# A nanobody against bacterial TsaE

The most distinctive residue of this site on TsaE, a bacterial tRNA threonylcarbamoyladenosine biosynthesis protein, is a phenylalanine flanked by threonines in a proline-containing loop. The site also includes a tyrosine-rich strand and several acidic side chains.

Target sequence: MTPFPRQHILPDEAGTMRLGAALAKGARGGDVLCLYGDLGAGKSVLARAYIRALCGADTEVPSPTFTLMQYYEAPKFDIIHADLYRLETLEEIIEIGLEERFDDALTLIEWPQRLGALLPAARLDISLTIDNDGSRLVRLVPHGQSWEGRCEHQ

Starting nanobody: QVQLVESGGGLVQAGGSLRLSCAASGFTISVWRMEWYRQAPGKEREGVALSFPNGHGTRYADSVKGRFTISRDNAKNTVYLQMNSLKPEDTAVYYCNVVREKGRRKFRNYWGQGTQVTVSA

Computed backbone of the complex, before any changes:
């Protein structure tokens, strides 16, 4: 498998969708993908394309912004899509059990800053920035031994 | 088998009200988070309201806050969405959703078939 480039300059939303689908080809149970970026930067677009690539193009992938978490069944593992933007209490995270699944599910987390000390050491940080002209810069930063060789060396 | 059946949709003039129902079978709603979503033609499905189990609160999308109220009747195993002050932009198919344990440490989304709400100007 060819390592992913760490930087991607994308012209539009369709580019973000293609990147999400491409990243999904390397998906493994236990992967944690942390999506950073302002509202509207394309985090949910990337996550939706990623999930649809694994679960089928017709999969309903609504934003979990106020529900905190949604589940999907892929052939080899569960996928969890979480959005912590509206996190109000740690009881909500405990109630949905997000951290308990880091070891076996594939987890996509929007607004991972809200996790604090629960942020897993092994993860891929994906930072999305949208420019004034509508183009997107996406940066990938792998963390931990499980990500060695999956992204190009910088 | 888990099943969710929405009802109560229809055609209503702007400013009007509707009450949607989601009858659940195959599980007991009392311990599960229950959610309403909607989908307008050509749009992605979006969350509208949710109810945490055991009286632990509710949440709403900004676009419906103050106008919509989610509630549940555990004895009837039914979730409701009271929609007041309806606007044409509320026109959509409305879906009930639950995320439930399918097996040990495995969770799955279950969706109803939806009920159409149409709000005329």
């Amino acid at each position: 498998m060819t390592p992913f480039p760490r930087q991607h300059i994308l012209p539009d939303e369709a580019g973000t969708m293609r990147l999400g689908a491409a990243l999904a080809k390397g998906a493994r149970g236990g992967d944690v993908l942390c999506l950073y970026g302002d509202l509207g930067a394309g985090k949910s677009v990337l996550a939706r394309a990623y999930i649809r690539a694994l679960c089928g193009a017709d999969t309903e992938v609504p934003s979990p912004t106020f529900t905190l978490m949604q589940y999907y069944e892929a052939p080899k593992f569960d996928i969890i899509h979480a959005d912590l933007y509206r996190l109000e209490t740690l009881e909500e995270i405990i109630e949905i059990g997000l951290e308990e699944r880091f070891d076996d599910a594939l987890t996509l987390i929007e607004w991972p800053q809200r996790l604090g000390a629960l942020l897993p050491a092994a993860r891929l940080d994906i930072s999305l920035t949208i420019d004034n002209d509508g183009s997107r810069l996406v940066r990938l930063v792998p963390h931990g031994q499980s990500w060695e060789g999956r992204c190009e060396h910088q | 088998q888990v099943q969710l059946v929405e009802s109560g949709g229809g055609l209503v003039q702007a400013g009007g009200s509707l009450r949607l129902s989601c009858a659940a079978s195959g599980f007991t709603i009392s311990v599960w988070r229950m959610e309403w979503y909607r989908q307008a033609p050509g749009k992605e499905r979006e969350g509208v309201a949710l109810s945490f189990p055991n009286g632990h609160g509710t949440r709403y999308a900004d676009s419906v806050k103050g106008r919509f109220t989610i509630s549940r009747d555990n004895a009837k195993n039914t979730v409701y969405l009271q929609m007041n002050s309806l606007k044409p932009e509320d026109t959509a198919v409305y879906y009930c959703n639950v995320v439930r344990e399918k097996g040990r440490r495995k969770f799955r989304n279950y969706w109803g078939q939806g009920t159409q709400v149409t709000v005329s100007a």

Every structure and binding effect described here, however plausible, was computed rather than measured. Numbering runs sequentially along each chain and follows no antibody scheme. All mutations were made in the binder, on the best design so far, called the template. The starting nanobody could not be placed reliably on the target.

## 1. Gly47Asp/Lys106Arg/Arg108Tyr

The first design carried Gly47Asp/Lys106Arg/Arg108Tyr, and predicted binding improved. A defined complex appeared, in which framework Asp47 packed against target Pro64 and Phe66 and hydrogen-bonded to the backbone of Thr65, Phe66 and Thr67, as well as to both threonine side chains. A carboxylate suits such a loop because it can accept bonds from successive backbone amides.

In CDR3, Arg106 formed a salt bridge with target Asp78, bonded to the Ala74 backbone and lay against Phe77, while Tyr108 rested on target Glu73. No mutation could be credited alone, and all three entered the template.

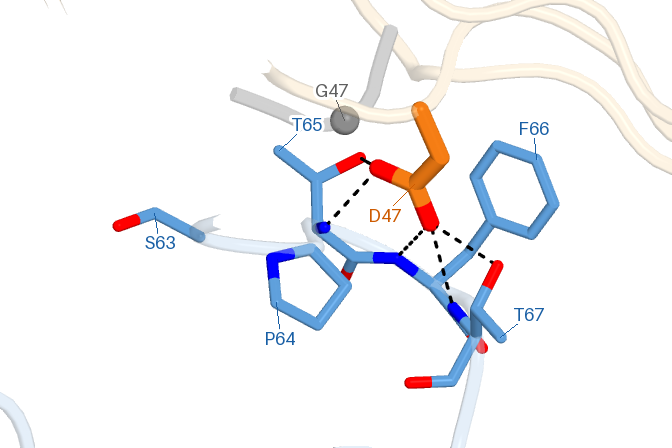
Gly47Asp beside target Ser63 to Thr67, with the old side chain in gray, the new one in orange and target residues in blue. Dashes in these pictures mark polar contacts in a single prediction; the discussion ignores those that don't recur across predictions.

## 2. Asp47Gly/Leu50Glu/Arg105Tyr

Asp47Gly/Leu50Glu/Arg105Tyr was predicted to underperform the template by a wide margin, and no reliable complex remained. Glycine removed the carboxylate that had held the target loop, and glutamate put a charge where CDR2 Leu50 had packed on target Phe66. Tyrosine could not reproduce the salt bridges from CDR3 Arg105 to target Asp103 and Asp104. Any of these could have been responsible, and the template was kept.

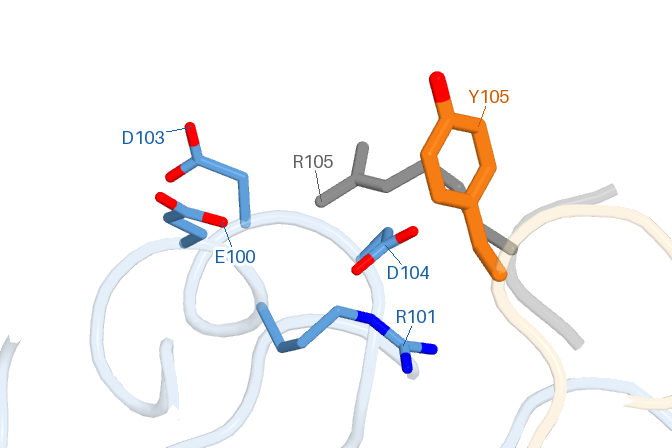
Arg105Tyr with target Glu100, Arg101, Asp103 and Asp104.

## 3. Asp47Asn/Phe107Leu

With Asp47Asn/Phe107Leu, binding was expected to fall far below the template's, and the model settled on no clear pose. Asparagine is about the size of aspartate but is neutral, probably making it a poorer partner for the loop's amides. CDR3 Phe107 had packed on target Tyr71, and leucine offered no ring for that contact. Both mutations were dropped.

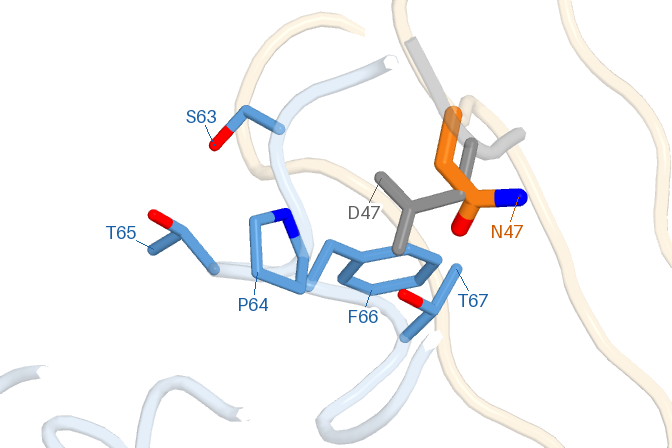
Asp47Asn next to the target loop from Ser63 to Thr67.

## 4. Glu46Arg/Leu50Ser

The Glu46Arg/Leu50Ser variant associated much less readily than the template in the prediction, without a dependable pose. Framework Glu46 had only grazed target Ser63 and Thr65, so its contacts said little about the charge reversal. Serine at 50 took away the hydrophobic surface that had met target Phe66, a plausible but unproven cause. The template stood.

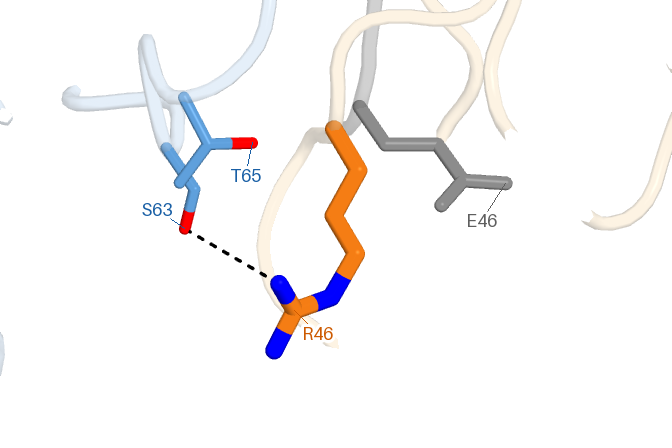
Glu46Arg near target Ser63 and Thr65.

## 5. Arg106Met/Tyr108Asn

Arg106Met/Tyr108Asn was probably a far worse binder, as modelled, and its placement became uncertain. Methionine kept a long side chain that might have packed on target Phe77, but it could supply neither the salt bridge to Asp78 nor the bond to the Ala74 backbone. Asparagine also removed the ring that had rested on target Glu73. Neither was retained.

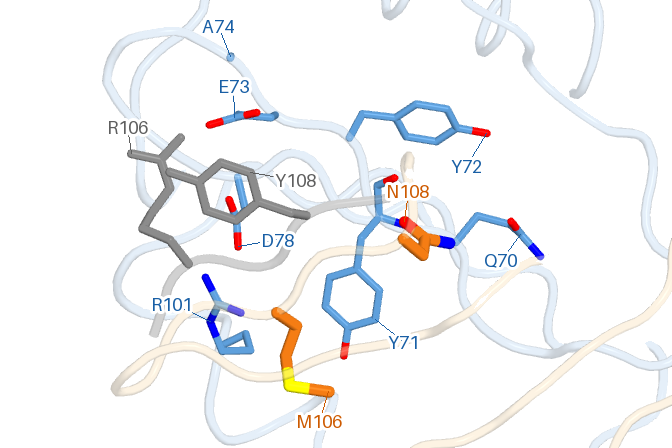
Arg106Met/Tyr108Asn laid onto the earlier design's pose, with target Gln70 to Ala74, Asp78 and Arg101.

## 6. Glu46Tyr/Asp47Ser/Asn109Ser

Glu46Tyr/Asp47Ser/Asn109Ser brought a steep decline in predicted binding and left no credible pose. Serine at 47 lacked the charge and reach that aspartate had brought to the target loop, and its neighbor at 46 became bulky and neutral. CDR3 Asn109 had hydrogen-bonded to the backbone of target Tyr71, which a shorter serine might not have reached. The template was unchanged.

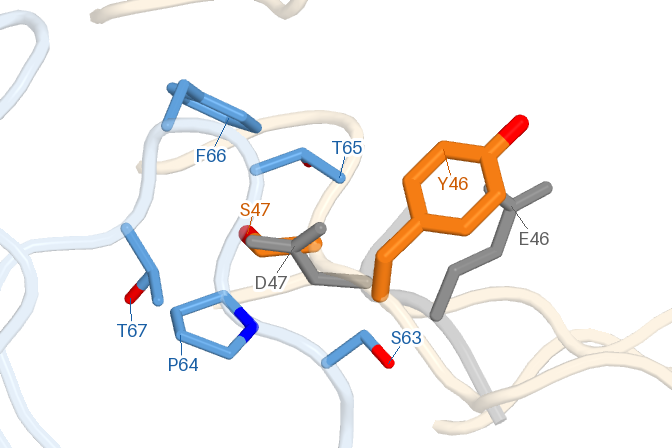
Asp47Ser and Glu46Tyr alongside target Ser63 to Thr67.

## 7. Arg106Phe/Phe107Ser

Arg106Phe/Phe107Ser fell well short of the template in computed binding and could not be positioned with confidence. CDR3 lost both the charge facing target Asp78 and the ring against target Tyr71, and a ring one position earlier evidently did not compensate. The bond from Phe107 to Asp78 had come from the binder's backbone, so serine could in principle have kept it. The pair was discarded.

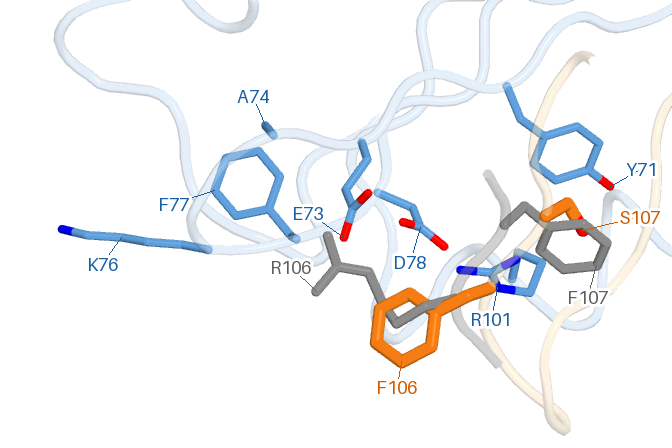
Arg106Phe/Phe107Ser among target residues including Tyr71, Phe77 and Asp78.

## 8. Val99Ser/Asn109Ser

Under Val99Ser/Asn109Ser, binding was expected to decrease sharply, and again no firm pose emerged. Both CDR3 residues had engaged target Tyr71, Val99 by packing and Asn109 through the target's backbone. Two small polar side chains probably held this strand less well, although their shares could not be separated. The template remained.

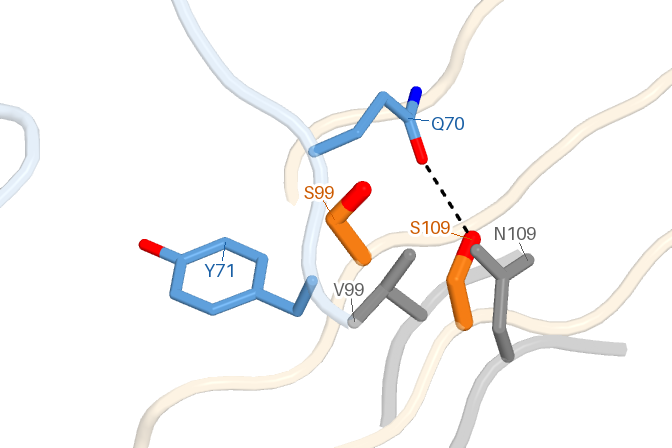
Asn109Ser and Val99Ser with target Gln70 and Tyr71.

## 9. Val48Met/Arg105Phe

The Val48Met/Arg105Phe design bound far less readily than the template in the model, with no trustworthy pose. Framework Val48 had merely brushed target Phe66. Arg105 had done much more, bonding to the backbone of target Glu100 and pairing with Asp103 and Asp104, despite the like charge of nearby target Arg101. Losing that cation was the likelier cause, and neither mutation was kept.

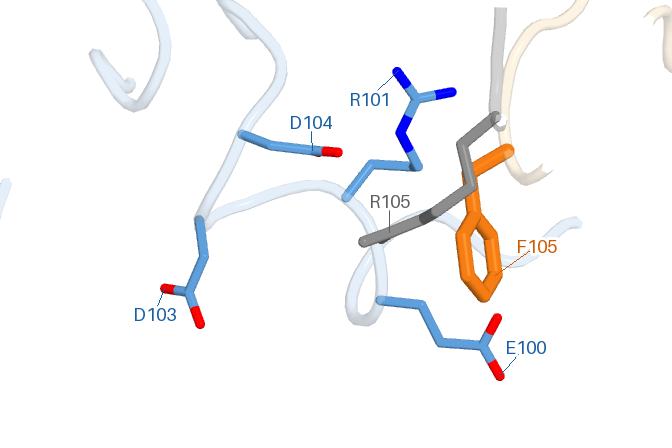
Arg105Phe facing target Glu100, Arg101, Asp103 and Asp104.

## 10. Glu46Asp/Asp47Glu/Arg105Tyr

Glu46Asp/Asp47Glu/Arg105Tyr looked like a much weaker binder in the prediction, and the complex was no longer well defined. Exchanging the framework acids preserved charge, but the longer glutamate at 47 may have fitted the target loop poorly. Because Arg105 also lost its charge opposite target Asp103 and Asp104, this was no clean test of length. The template was retained.

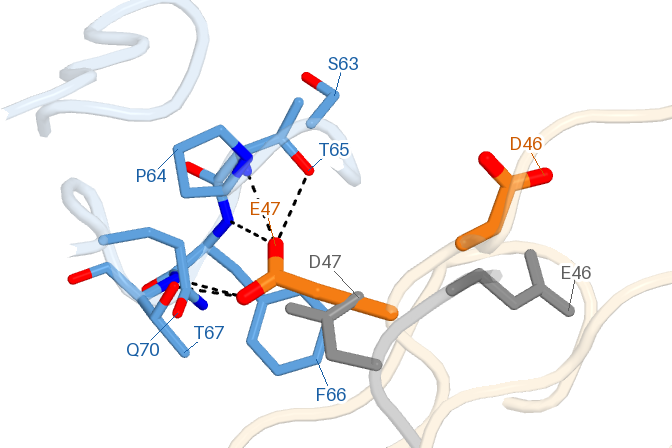
Asp47Glu and Glu46Asp with target Ser63 to Thr67 and Gln70.

## 11. Val48Leu/Tyr108Arg

Val48Leu/Tyr108Arg improved predicted binding. Leu48 made no lasting contact with the target, and the restored Arg108 only skimmed target Glu73, so the mutated residues' own contacts did not explain the gain.

Elsewhere, binder Leu50 shifted from target Phe66 to Thr67, binder Glu35 also packed on Thr67, and binder Phe52 reached target Ile96. Binder Arg45 lost its backbone bond to target Ser63, and Asp47 its bond to the Thr65 side chain. The nanobody may have settled slightly differently. Both mutations joined the template.

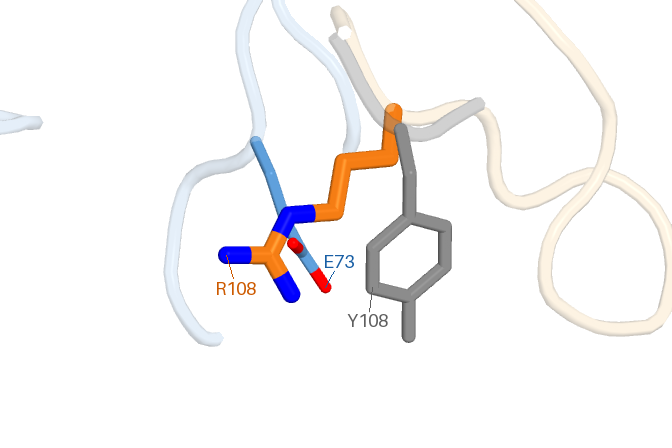
Tyr108Arg beside target Glu73.

## 12. Leu50Ile/Asn109Asp

Leu50Ile/Asn109Asp was computed to underperform the new template badly, and it gave no reliable pose. Asn109 had by then been bonding to target Gln70 as well as to the Tyr71 backbone. Aspartate cannot donate a side-chain hydrogen bond, and it added negative charge toward an already acidic surface. Isoleucine's earlier branch point may also have disturbed the packing of position 50 on target Thr67. Both were set aside.

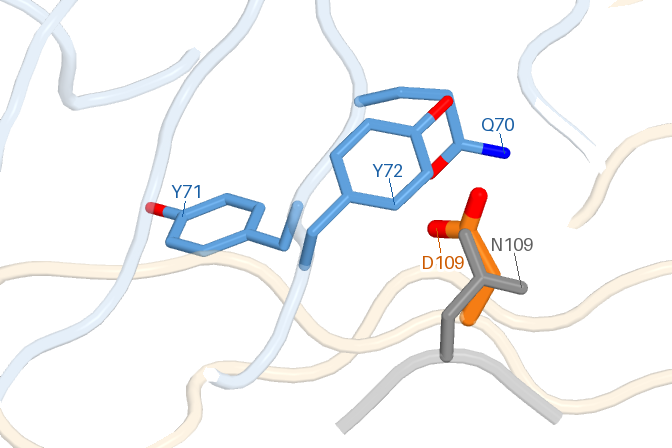
Asn109Asp laid onto the earlier design's pose, with target Gln70, Tyr71 and Tyr72.

## 13. Lys102Thr

With Lys102Thr alone, binding was expected to increase over the template. In CDR3, Lys102 had hardly reached target Glu73, whereas threonine hydrogen-bonded to it. A short, well-placed hydroxyl apparently served better than a flexible positive charge.

Binder Arg106 also gained a salt bridge to Glu73, and binder Trp111 packed on target Glu60. Asn109 exchanged its bond to target Gln70 for packing, and Phe52 left target Ile96. The mutation was carried forward.

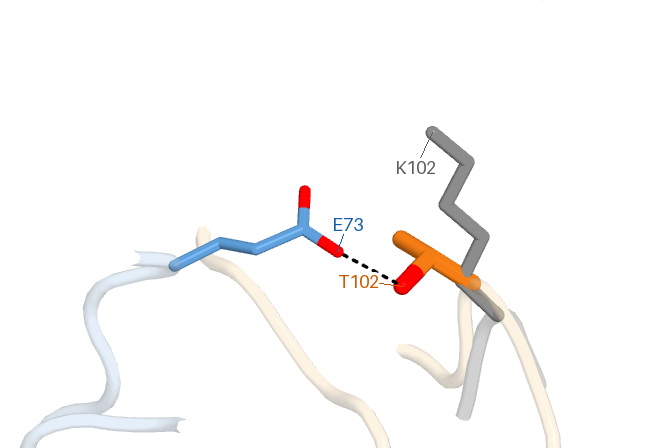
Lys102Thr with target Glu73.

## 14. Ala49Leu

The Ala49Leu variant associated less readily than the template, by prediction. This framework position made only glancing contact with target Thr67 before and after, so the added bulk gained nothing directly. Binder Phe52 returned to target Ile96, but the Thr102 bond to target Glu73 and the Trp111 packing on target Glu60 disappeared. The larger side chain may have shifted the binder indirectly, and alanine stayed.

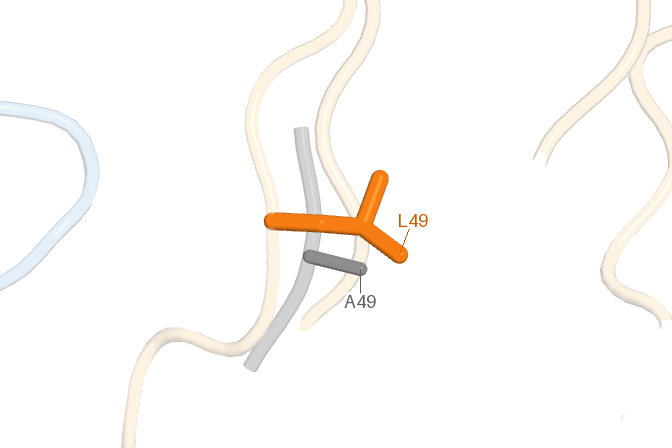
Ala49Leu, with no target residue close enough to be drawn.

## 15. Asn109Thr

Asn109Thr was probably a worse binder, according to the model. Threonine kept the bond to the target Tyr71 backbone and bonded to Gln70, while binder Tyr37 gained a bond to target Thr67. However, binder Asn97 lost its bond to Gln70, and the same exchange seen with Ala49Leu recurred: Phe52 met target Ile96 while Thr102 and Trp111 lost their contacts with target Glu73 and Glu60. The cost seemed to lie in the surrounding network, and asparagine was kept.

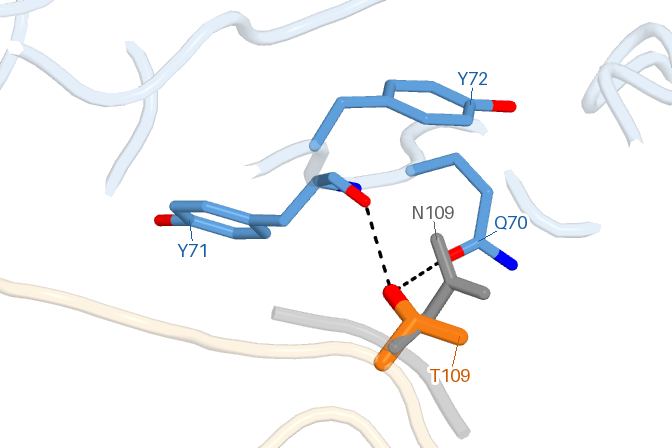
Asn109Thr against target Gln70, Tyr71 and Tyr72.

## 16. Asp47Gly/Phe107Tyr/Asn109Thr

Asp47Gly/Phe107Tyr/Asn109Thr caused a large decline in predicted binding, although a pose persisted. Tyr107 preserved the contacts with target Tyr71 and Asp78, and Thr109 still bonded to the Tyr71 backbone. Gly47, by contrast, gave up all of aspartate's hydrogen bonds to the loop and just brushed target Phe66.

Binder Leu50 and Arg59 now packed on Phe66, but Arg59 lost its bond to that residue's backbone, binder Asp62 left the ring, and Asn97 lost its bond to target Gln70. Since Asn109Thr alone had cost less, the missing aspartate was the likeliest source of the further drop. None of the three was kept.

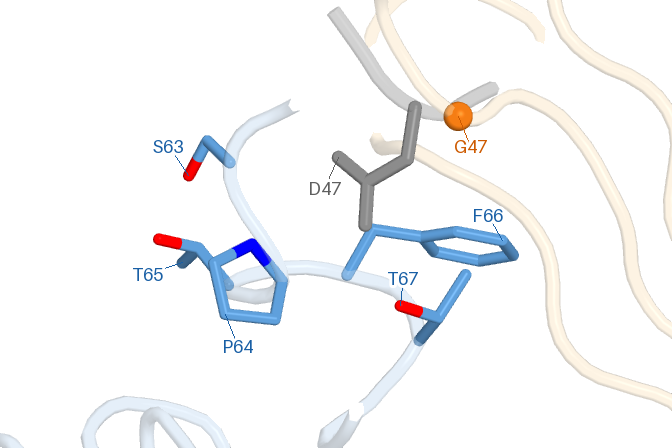
Asp47Gly beside target Ser63 to Thr67.

## The final design and what TsaE favors

Design 13 was the best overall, with a confidently modelled interface and far better predicted binding than the start. It carried Gly47Asp/Val48Leu/Lys102Thr/Lys106Arg, with position 108 back at its original arginine.

Final nanobody: QVQLVESGGGLVQAGGSLRLSCAASGFTISVWRMEWYRQAPGKEREDLALSFPNGHGTRYADSVKGRFTISRDNAKNTVYLQMNSLKPEDTAVYYCNVVRETGRRRFRNYWGQGTQVTVSA

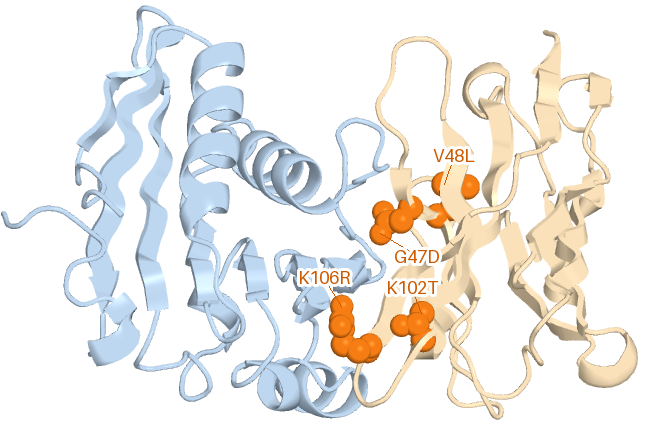
The whole final complex, with the target in pale blue, the binder in pale orange and side chains that differ from the start as orange spheres.

At the target loop from Pro64 to Thr67, the predictions favored a short carboxylate at binder position 47, with leucine nearby at 50. Every design that replaced either fared much worse, though always alongside other mutations. Binder Arg45, Arg59 and Asp62 added salt bridges to target Glu60, Glu92 and Arg86, respectively, but were never varied.

Along the target strand, the predictions favored hydrophobic Val99 and an aromatic ring at 107 against Tyr71, with asparagine at 109 meeting Gln70 and the Tyr71 backbone. The target's acids were best matched by Arg105 at Asp103 and Asp104, Arg106 at Glu73 and Asp78, and the hydroxyl of Thr102 at Glu73.

Single mutations gave the clearest predictions, favoring threonine over lysine at 102 and arguing against leucine at 49 or threonine at 109. The combined mutations suggested, less firmly, that a binder should avoid neutral replacements for Arg105 and Arg106, polar residues at 50, and serine or aspartate in place of the residues holding the Tyr71 strand.